Nineteen variants of a nanobody against a RelE/ParE family toxin

The target is a type II toxin-antitoxin system RelE/ParE family toxin from an unclassified Cenarchaeum, and the sequence shown may be one domain of it. In such systems, a partner antitoxin normally holds the toxin in check. The binder is a nanobody, a single antibody domain that meets its target mainly through three loops, CDR1, CDR2 and CDR3. Both chains are numbered sequentially from their first residue, so antibody numbering schemes do not apply.

Target sequence: MTSEVKWILVQSRQYEKHRKRYQHDQNVSKTLCERLKSLQDAKDPERLGDIKVGPLNGAYGTRLSKSVRLLFMVDRGAKIIRLLGIGDHKNVYHHD

Starting nanobody: EVQLVESGGGLVQAGGSLRLSCVASGIDVEDNALAWYRQPPGNERDWVATIYYDTIRYADSVKGRFTVSRDNAKNTLYLQMNSLEPEDTATYYCWDYNNAIWGQGTLVTVSS

Structure prediction before any mutation:
């Protein structure tokens, strides 16, 4: 039993919907798994993504493929990474 | 529809205690990452405490004085505030990380 918790990944409802769209895409799913593990283990998860501006100001994005990105936010106080969505920039915003 | 409704705020003297409640609907408090935030008058919201399953974390400014807990049967999140100081004066908000939903807040005023 561990008494210490790494970064906790919290799935938003939008992320859950988006993840289902890609569940049969083996390349996206494999890369997603790798990115999530890297985020959990990172000292500074923000460095694993690029800062976003505009409606998602404060969020970070990292590529899962040429056109697909994982969006996340970092709450350093609670040591939580909130997974916001998966898709290209346009699809993530427009599929609520 | 997800809703969070805070209550239990009021006027209390420094050194006193107060317990805040956040009743949730549309989610189960046992399954979601939930937090208390507070917004002092004229300032931004500050993180206070977070609970997710068995993990509980507190801001340094409240450690040892505040305790977060939940009652799964009542679907309610609590914040027990002890040894209150005037600096604790704020509107306290419940937050659900999974749905990005705030409650409407409950005002706590700590008089010296």

Every structure and outcome here is computed, not measured: each verdict on binding reflects how a structure prediction model scored the interface.

In the starting model, the nanobody sat on strands and loops of the toxin. CDR2 covered the target's Ile8 with Tyr52, Thr55 and Arg57, and Arg57 also hydrogen-bonded to the backbone of the target's Ala78 and Lys79. In CDR3, Tyr97 lay on the target's Ile80 and Arg82. Its neighbor Asn98 touched the target's Val10, hydrogen-bonded to the backbone of Gln11, and paired backbone to backbone with Arg13. Ala33 in CDR1 also met Val10. From the framework, Trp47 rested on the target's Gly77 and Ala78, while Tyr37 hydrogen-bonded to Asp75.

This design was the first template. A variant predicted to bind better replaced it; otherwise the template stayed as it was.

The first variant combined Y52H in CDR2 with N99R in CDR3. It was predicted to be a weaker hit than the template, which was kept. Tyr52 had covered the target's Ile8, while Asn99 had only grazed Arg13. The model did not place the new side chains reliably. One plausible factor is charge, since Arg99 would bring a second positive group toward the target's Arg13.

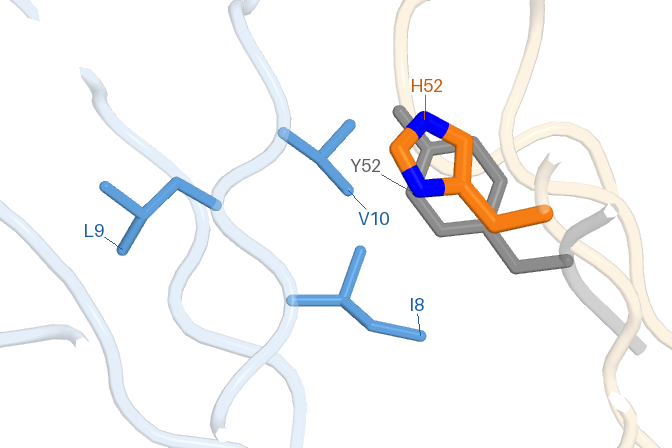
Y52H with the target's Ile8, Leu9 and Val10; the old side chain is gray, the new one orange and the target's residues blue. Each close-up shows one of several predicted models, with close polar atoms joined by dashes; some don't hold up in repeat predictions, and the text doesn't count them.

Next came Y97T + N99Y, both in CDR3. Against the template, the pair was predicted to lose on binding by a wide margin, so the template stayed. Tyr97 had spread over the target's Ile80 and Arg82, and Asn99 had been at the edge of Arg13. Neither replacement had a trustworthy position. Threonine is small and has no aromatic ring, so it probably could not cover the same surface.

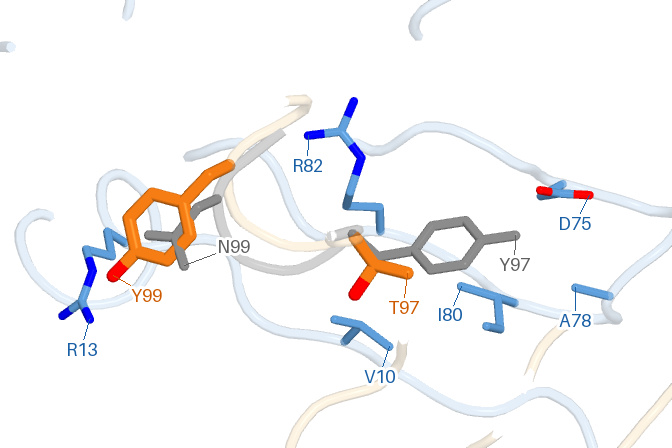
Y97T + N99Y, laid onto the earlier design's pose, with the target's Val10, Arg13, Asp75, Ala78, Ile80 and Arg82.

The third variant carried Y97W + N99R. It was modelled as affinity-preserving, about level with the template, and was not carried forward. Trp97 reached the target's Val10, Asp75, Ala78 and Ile80, and its backbone hydrogen-bonded to Arg82, as did that of Asn98. In exchange, the hydrogen bond from the binder's Tyr37 to Asp75 disappeared, and Arg99 sat near the like-charged Arg13. These gains and losses may have offset each other.

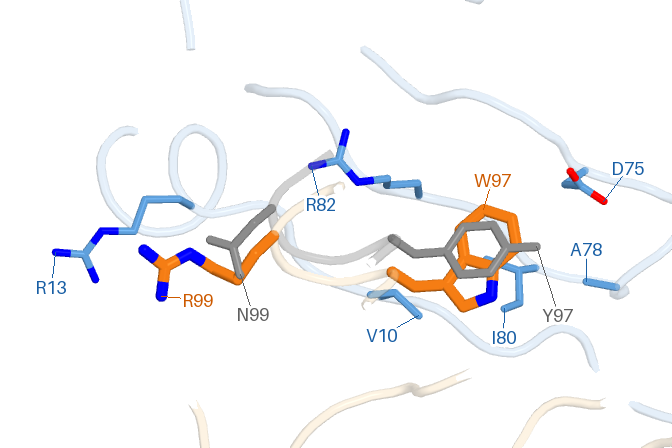
Y97W + N99R with the target's Val10, Arg13, Asp75, Ala78, Ile80 and Arg82.

Y97W + N99M kept the same tryptophan but put an uncharged side chain at position 99. The predicted consequence was preserved binding, and again the template was retained. Trp97 made the same contacts as before, with the same backbone bonds to the target's Arg82 and the same loss at Tyr37. Met99 only brushed Arg13 and Arg82. Methionine has no charge to pair with either arginine, which may be why it added little.

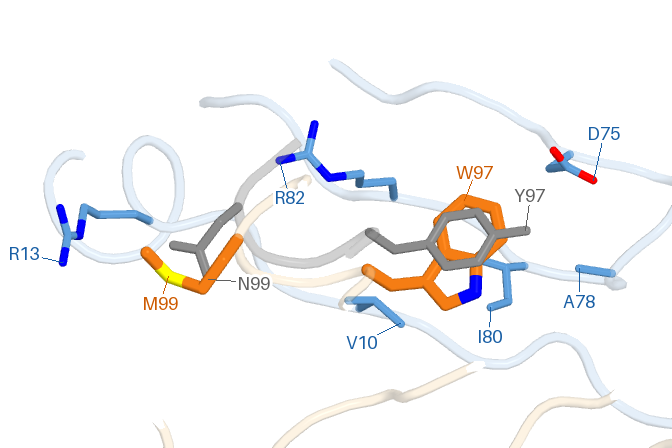
Y97W + N99M with the target's Val10, Arg13, Asp75, Ala78, Ile80 and Arg82.

The next variant made three substitutions: T55S in CDR2 and Y97K + N98G in CDR3. Its predicted affinity trailed the template's by a large margin, and the template was unchanged. At stake were Thr55's contact with the target's Ile8, Tyr97's cover over Ile80 and Arg82, and the several contacts of Asn98. No new side chain was placed with confidence. Glycine has no side chain with which to replace asparagine's bond to the Gln11 backbone, a likely part of the problem.

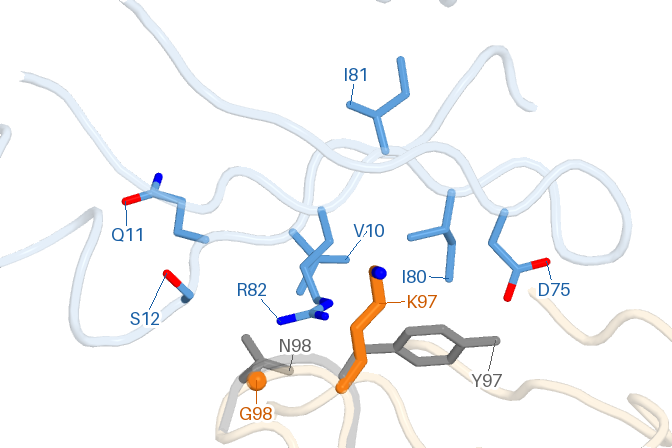
Y97K + N98G, laid onto the earlier design's pose, with the target's Val10, Gln11, Ser12, Asp75, Ile80, Ile81 and Arg82.

Another triple variant joined R57Q in CDR2 to N99Y + A100D in CDR3. With these substitutions, the computed affinity for the target fell sharply, and the template stood. Arg57 had touched the target's Ile8 and held the backbone of Ala78 and Lys79, whereas Asn99 and Ala100 had made only marginal contact with Arg13 and Arg82. The new arrangement was unreliable. Glutamine is shorter than arginine, so it may not have spanned the same contacts.

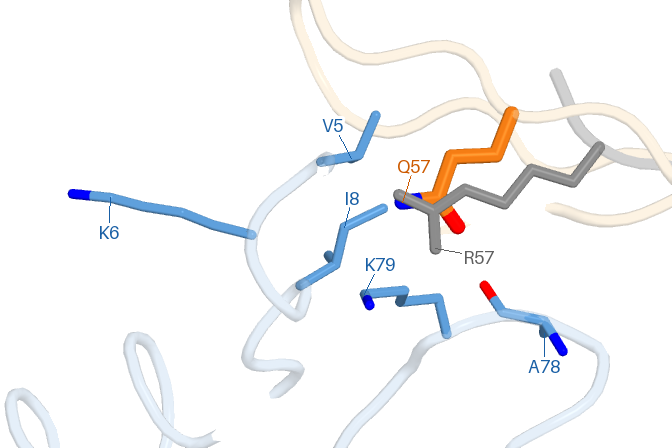
R57Q with the target's Val5, Lys6, Ile8, Ala78 and Lys79.

T55S + A100E paired a small trim in CDR2 with a new acid in CDR3. The binder was predicted to be a comparable hit to the template, which was kept. Ser55 had only a slight contact with the target's Ile8, where Thr55 had packed more fully. Glu100, in place of an alanine that had hardly met the target's Arg82, formed a salt bridge with it. The new charge pairing may have made up for the thinner contact at Ile8.

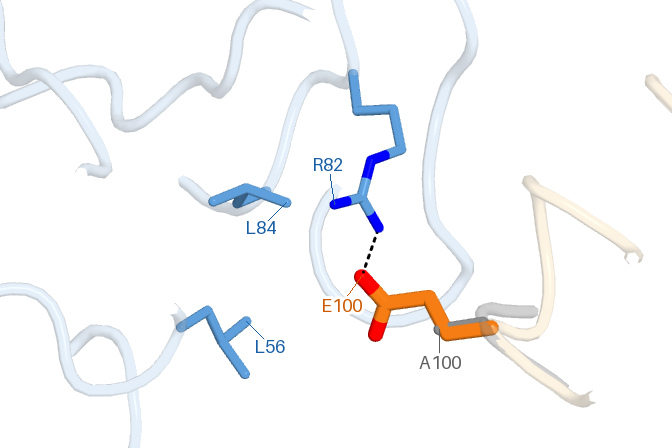
A100E with the target's Leu56, Arg82 and Leu84.

Y52I + N98S changed one residue in CDR2 and one in CDR3. Against the template, it was predicted to lose on binding, and heavily, so nothing was carried forward. Tyr52 had lain on the target's Ile8. Asn98 had rested on Val10, bonded to the Gln11 backbone and paired with Arg13 through its own backbone. The model gave no dependable view of the replacements. Serine is polar but shorter than asparagine, and may have fallen short of Gln11.

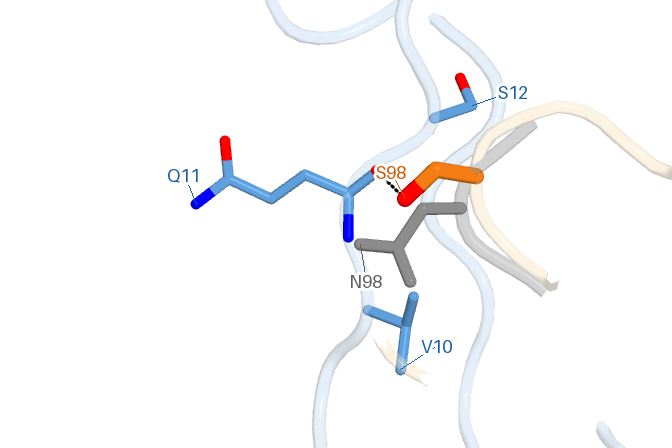
N98S with the target's Val10, Gln11 and Ser12.

Y52I + R57W placed both substitutions in CDR2. This variant was computed to be strongly affinity-lowering, and the template remained. Both original residues had covered the target's Ile8, with Arg57 also hydrogen-bonding to the backbone of Ala78 and Lys79. Neither new side chain settled into a believable position. Tryptophan is large but mostly nonpolar, so it was probably a poor substitute for arginine's hydrogen bonds.

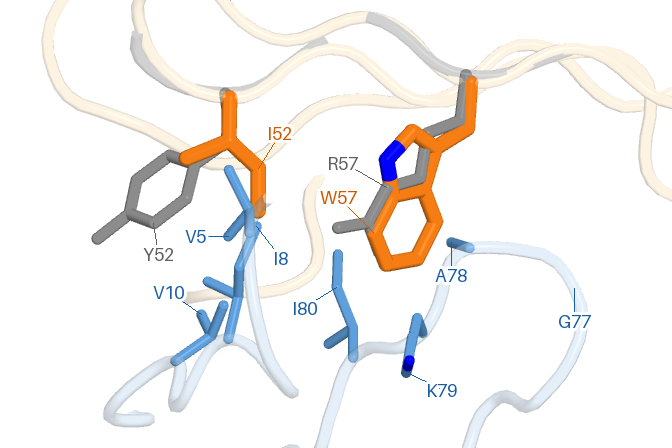
Y52I + R57W, laid onto the earlier design's pose, with the target's Val5, Ile8, Val10, Gly77, Ala78, Lys79 and Ile80.

G26K + Y52R + A100S touched CDR1, CDR2 and CDR3 in turn. The predicted consequence was weakened binding, and the template was not replaced. Residue 26 had no steady contact with the target before or after. Arg52 still covered the target's Ile8 and added a hydrogen bond to the backbone of Leu9, while Ser100 gained one to Arg82. On contacts alone, this variant looks no poorer than its parent, so they do not explain the result.

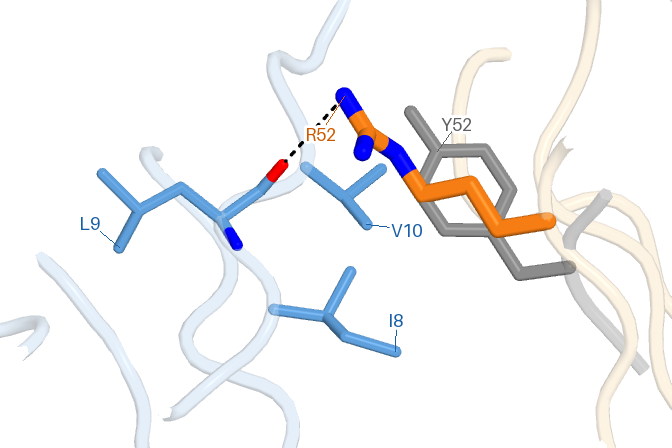
Y52R with the target's Ile8, Leu9 and Val10.

Y52F + R57K was a more conservative pair in CDR2, keeping an aromatic ring at 52 and a positive charge at 57. Its predicted affinity nevertheless trailed the template's by a wide gap, and the template was retained. The original side chains had shared the target's Ile8, and Arg57 had bonded to the backbone of Ala78 and Lys79. The new pose could not be trusted. Lysine has fewer hydrogen-bonding groups than arginine, so keeping the charge may not have been enough.

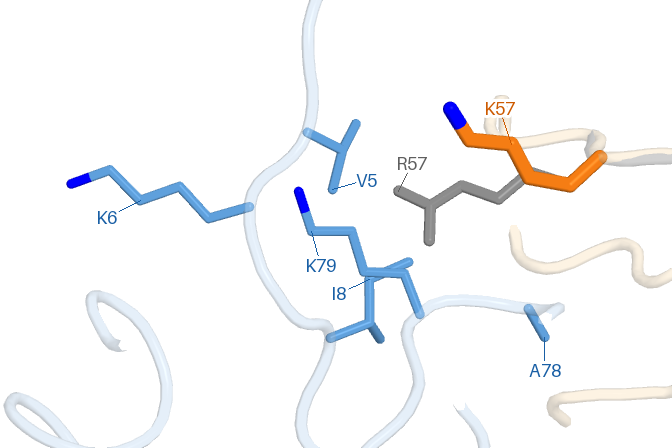
R57K, laid onto the earlier design's pose, with the target's Val5, Lys6, Ile8, Ala78 and Lys79.

T55N + R57E also changed two CDR2 positions. With them, the affinity was predicted to fall a long way, leaving the template in place. Thr55 had touched the target's Ile8, and Arg57 had both touched it and held the neighboring backbone. The model offered no firm position for either replacement. Glutamate is shorter than arginine and carries the opposite charge, so it was unlikely to reproduce those contacts.

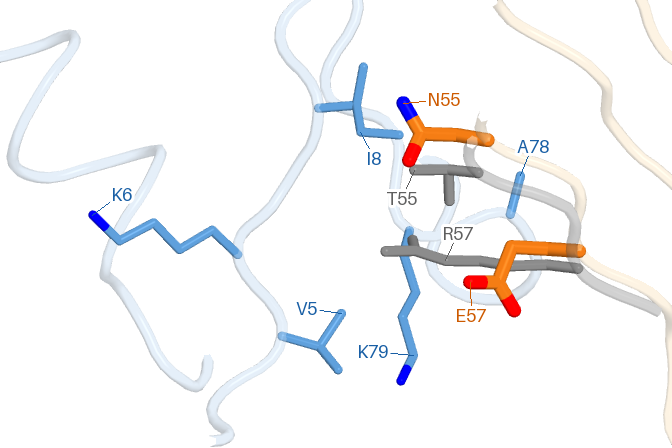
T55N + R57E with the target's Val5, Lys6, Ile8, Ala78 and Lys79.

T50L + N99E joined a nonpolar substitution in CDR2 to an acidic one in CDR3. The binder was predicted to be a stronger hit than the template, and both changes were carried forward. Thr50 had barely met the target's Ala78 and Ile80; Leu50 packed against both. Glu99 formed a salt bridge with Arg13, where asparagine had made only a marginal contact, and the backbone of Tyr97 gained a hydrogen bond to Arg82. Greasy contact and opposite charges both fit the gain, but the two were not tested apart.

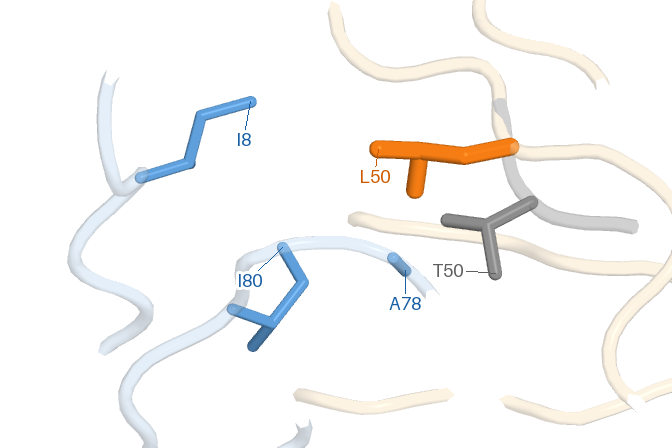
T50L with the target's Ile8, Ala78 and Ile80.

On this new template, A33L + Y52D altered CDR1 and CDR2. The variant was predicted to lose on binding by a large margin, and the template stayed. Ala33 had fitted against the target's Val10, and Tyr52 against Ile8. Neither new residue had a well-defined place. Aspartate would bring a negative charge to a spot where tyrosine had met a nonpolar isoleucine, which is a likely mismatch.

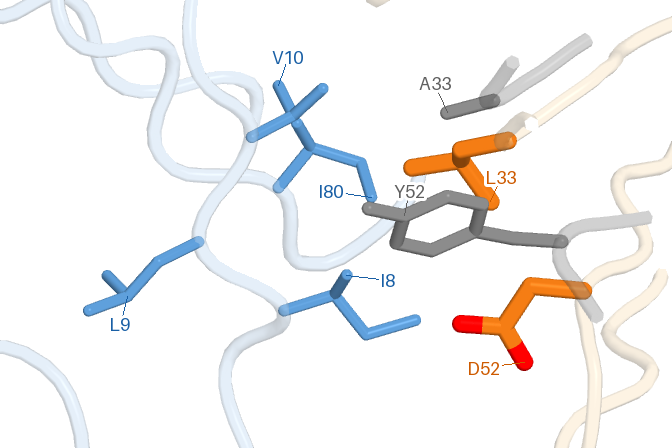
A33L + Y52D with the target's Ile8, Leu9, Val10 and Ile80.

A33G + L50G reduced two contact residues to glycine. The variant was modelled as severely affinity-lowering, and the template was kept. Ala33 had touched the target's Val10, while Leu50 had packed on Ala78 and Ile80. The resulting pose was uncertain. Glycine has no side chain to offer, so nonpolar contact was probably lost at both places, though the pair cannot show which loss mattered more.

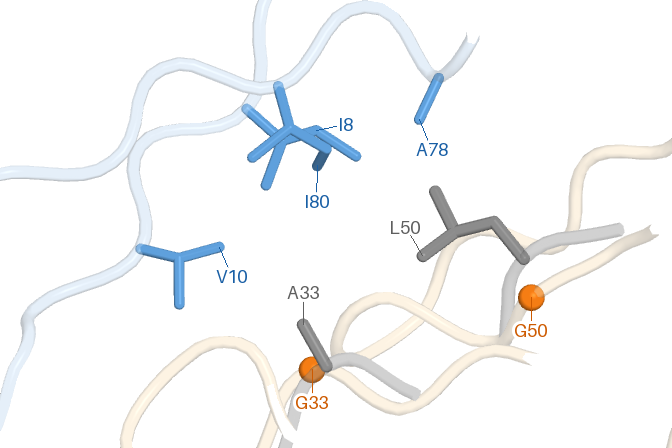
A33G + L50G with the target's Val10, Ile8, Ala78 and Ile80.

I27L + E99D + A100S changed one CDR1 residue and two in CDR3. The predicted consequence was strengthened binding, and all three joined the template. Residue 27 had no steady contact either way. Asp99 kept the salt bridge with the target's Arg13 and also packed against it, and Ser100 hydrogen-bonded to Arg82. Trp95 now lay on Arg82, and Asn98 regained its backbone pairing with Arg13 but lost contact with Val10. The added polar contacts with the two arginines may explain the gain, without singling out one substitution.

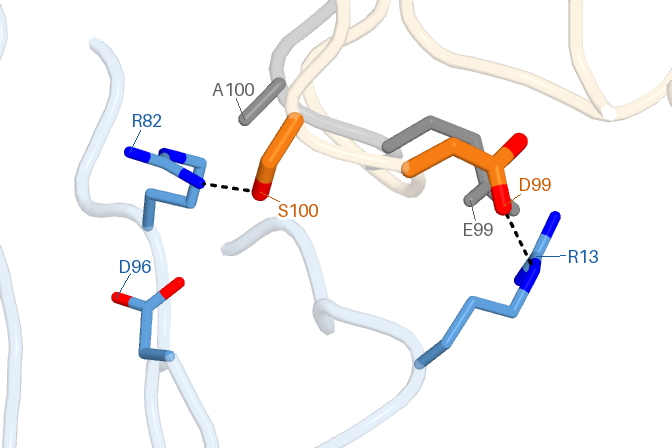
E99D + A100S with the target's Arg13, Arg82 and Asp96.

L50P + D99S revisited two positions in the updated template. The affinity it conferred was predicted to trail the template's by far, and neither change was kept. Leu50 had been packed on the target's Ile80, and Asp99 had formed the salt bridge with Arg13. The substituted residues were not confidently placed. Serine carries no charge, so it could not have restored that salt bridge, though proline may have contributed to the loss as well.

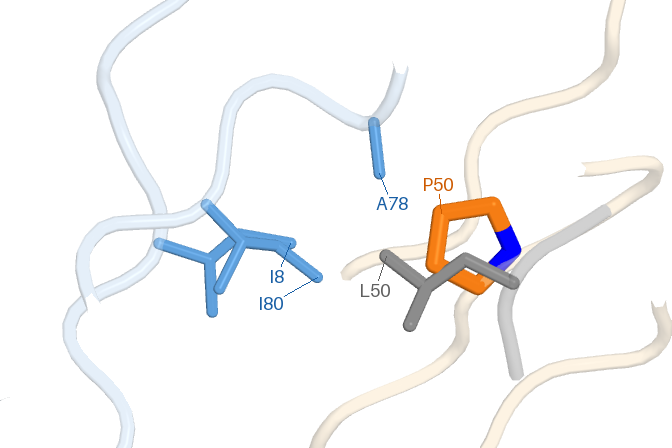
L50P with the target's Ile8, Ala78 and Ile80.

I56Y + W95F swapped one CDR2 residue and one in CDR3. With both, the predicted affinity of the binder rose, and they were carried forward. Residue 56 had no steady contact before or after, and Phe95 stayed on the target's Arg82 as Trp95 had. Asn98 recovered its contact with Val10, but Tyr37 and Tyr97 lost hydrogen bonds to Asp75, and Thr55 left Ile8. The contacts do not clearly account for the improvement.

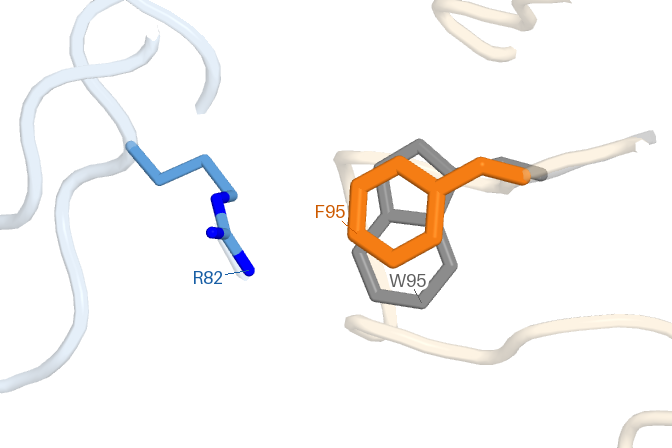
W95F with the target's Arg82.

D28L + D31Y replaced two acidic residues in CDR1. The binder was predicted to be a comparable hit to the template, which was left unchanged. Neither position had a steady contact with the target, with the old side chain or the new. With nothing at the interface altered at these sites, a tie is unsurprising.

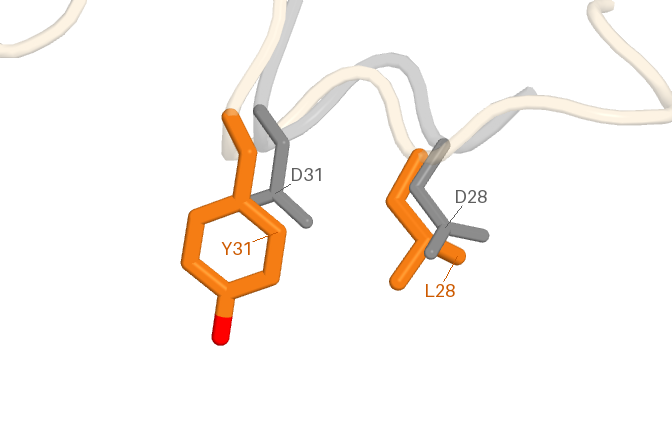
D28L + D31Y, where no target residue is close enough to be drawn.

The overall best was therefore the template carrying I27L + T50L + I56Y + W95F + N99D + A100S relative to the start. It was predicted to bind far better than the starting design, with a confidently modelled interface.

Final nanobody: EVQLVESGGGLVQAGGSLRLSCVASGLDVEDNALAWYRQPPGNERDWVALIYYDTYRYADSVKGRFTVSRDNAKNTLYLQMNSLEPEDTATYYCFDYNDSIWGQGTLVTVSS

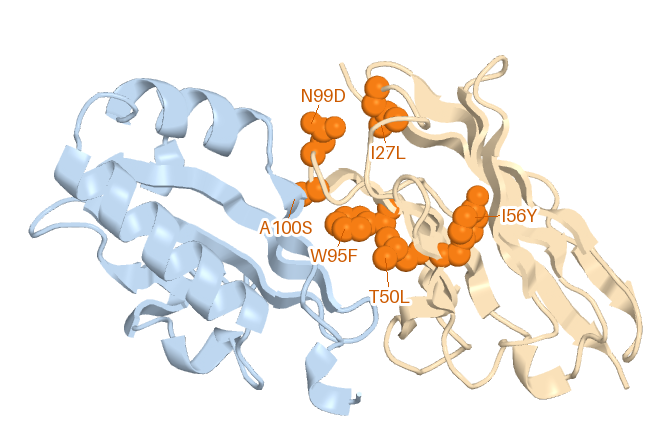
The whole final complex, with the target in pale blue, the binder in pale orange and the side chains that differ from the start as orange spheres.

What does this target want from a binder? The predictions favor nonpolar contact in the middle of the interface. Leucine at 50 suits the target's Ala78 and Ile80, and variants with glycine or proline there fell far behind, though always alongside another change. Ala33 fits against Val10; both a larger leucine and a smaller glycine appeared in losing pairs. Tyr52 covers Ile8, and no replacement tried there did well, but none was tested alone.

Two positions seem to need side chains that can reach the target's backbone. Arg57 does so at Ala78, and variants with glutamine, lysine, glutamate or tryptophan in its place all fell far behind. Asn98 does so at Gln11, and those with glycine or serine fared no better. Every one of these variants carried other substitutions too, so the case for keeping both residues is strong but not isolated.

The target's two arginines shape the rest. Facing Arg13, position 99 favors a short acid: glutamate and then aspartate appeared in improved designs, while arginine, methionine, tyrosine and serine never did. Near Arg82, an aromatic residue at 95 and a serine at 100 belong to the best design, although serine also appeared in a weaker one. Position 97 wants a broad aromatic side chain, with tyrosine and tryptophan predicted to be about equal, and threonine and lysine found only in variants that dropped sharply.

The things to avoid, then, are trimming the nonpolar contacts, replacing Arg57 or Asn98, and leaving Arg13 without an acidic partner. CDR1 positions 28 and 31, which lie away from the target, appear more tolerant, at least for the one pair tried.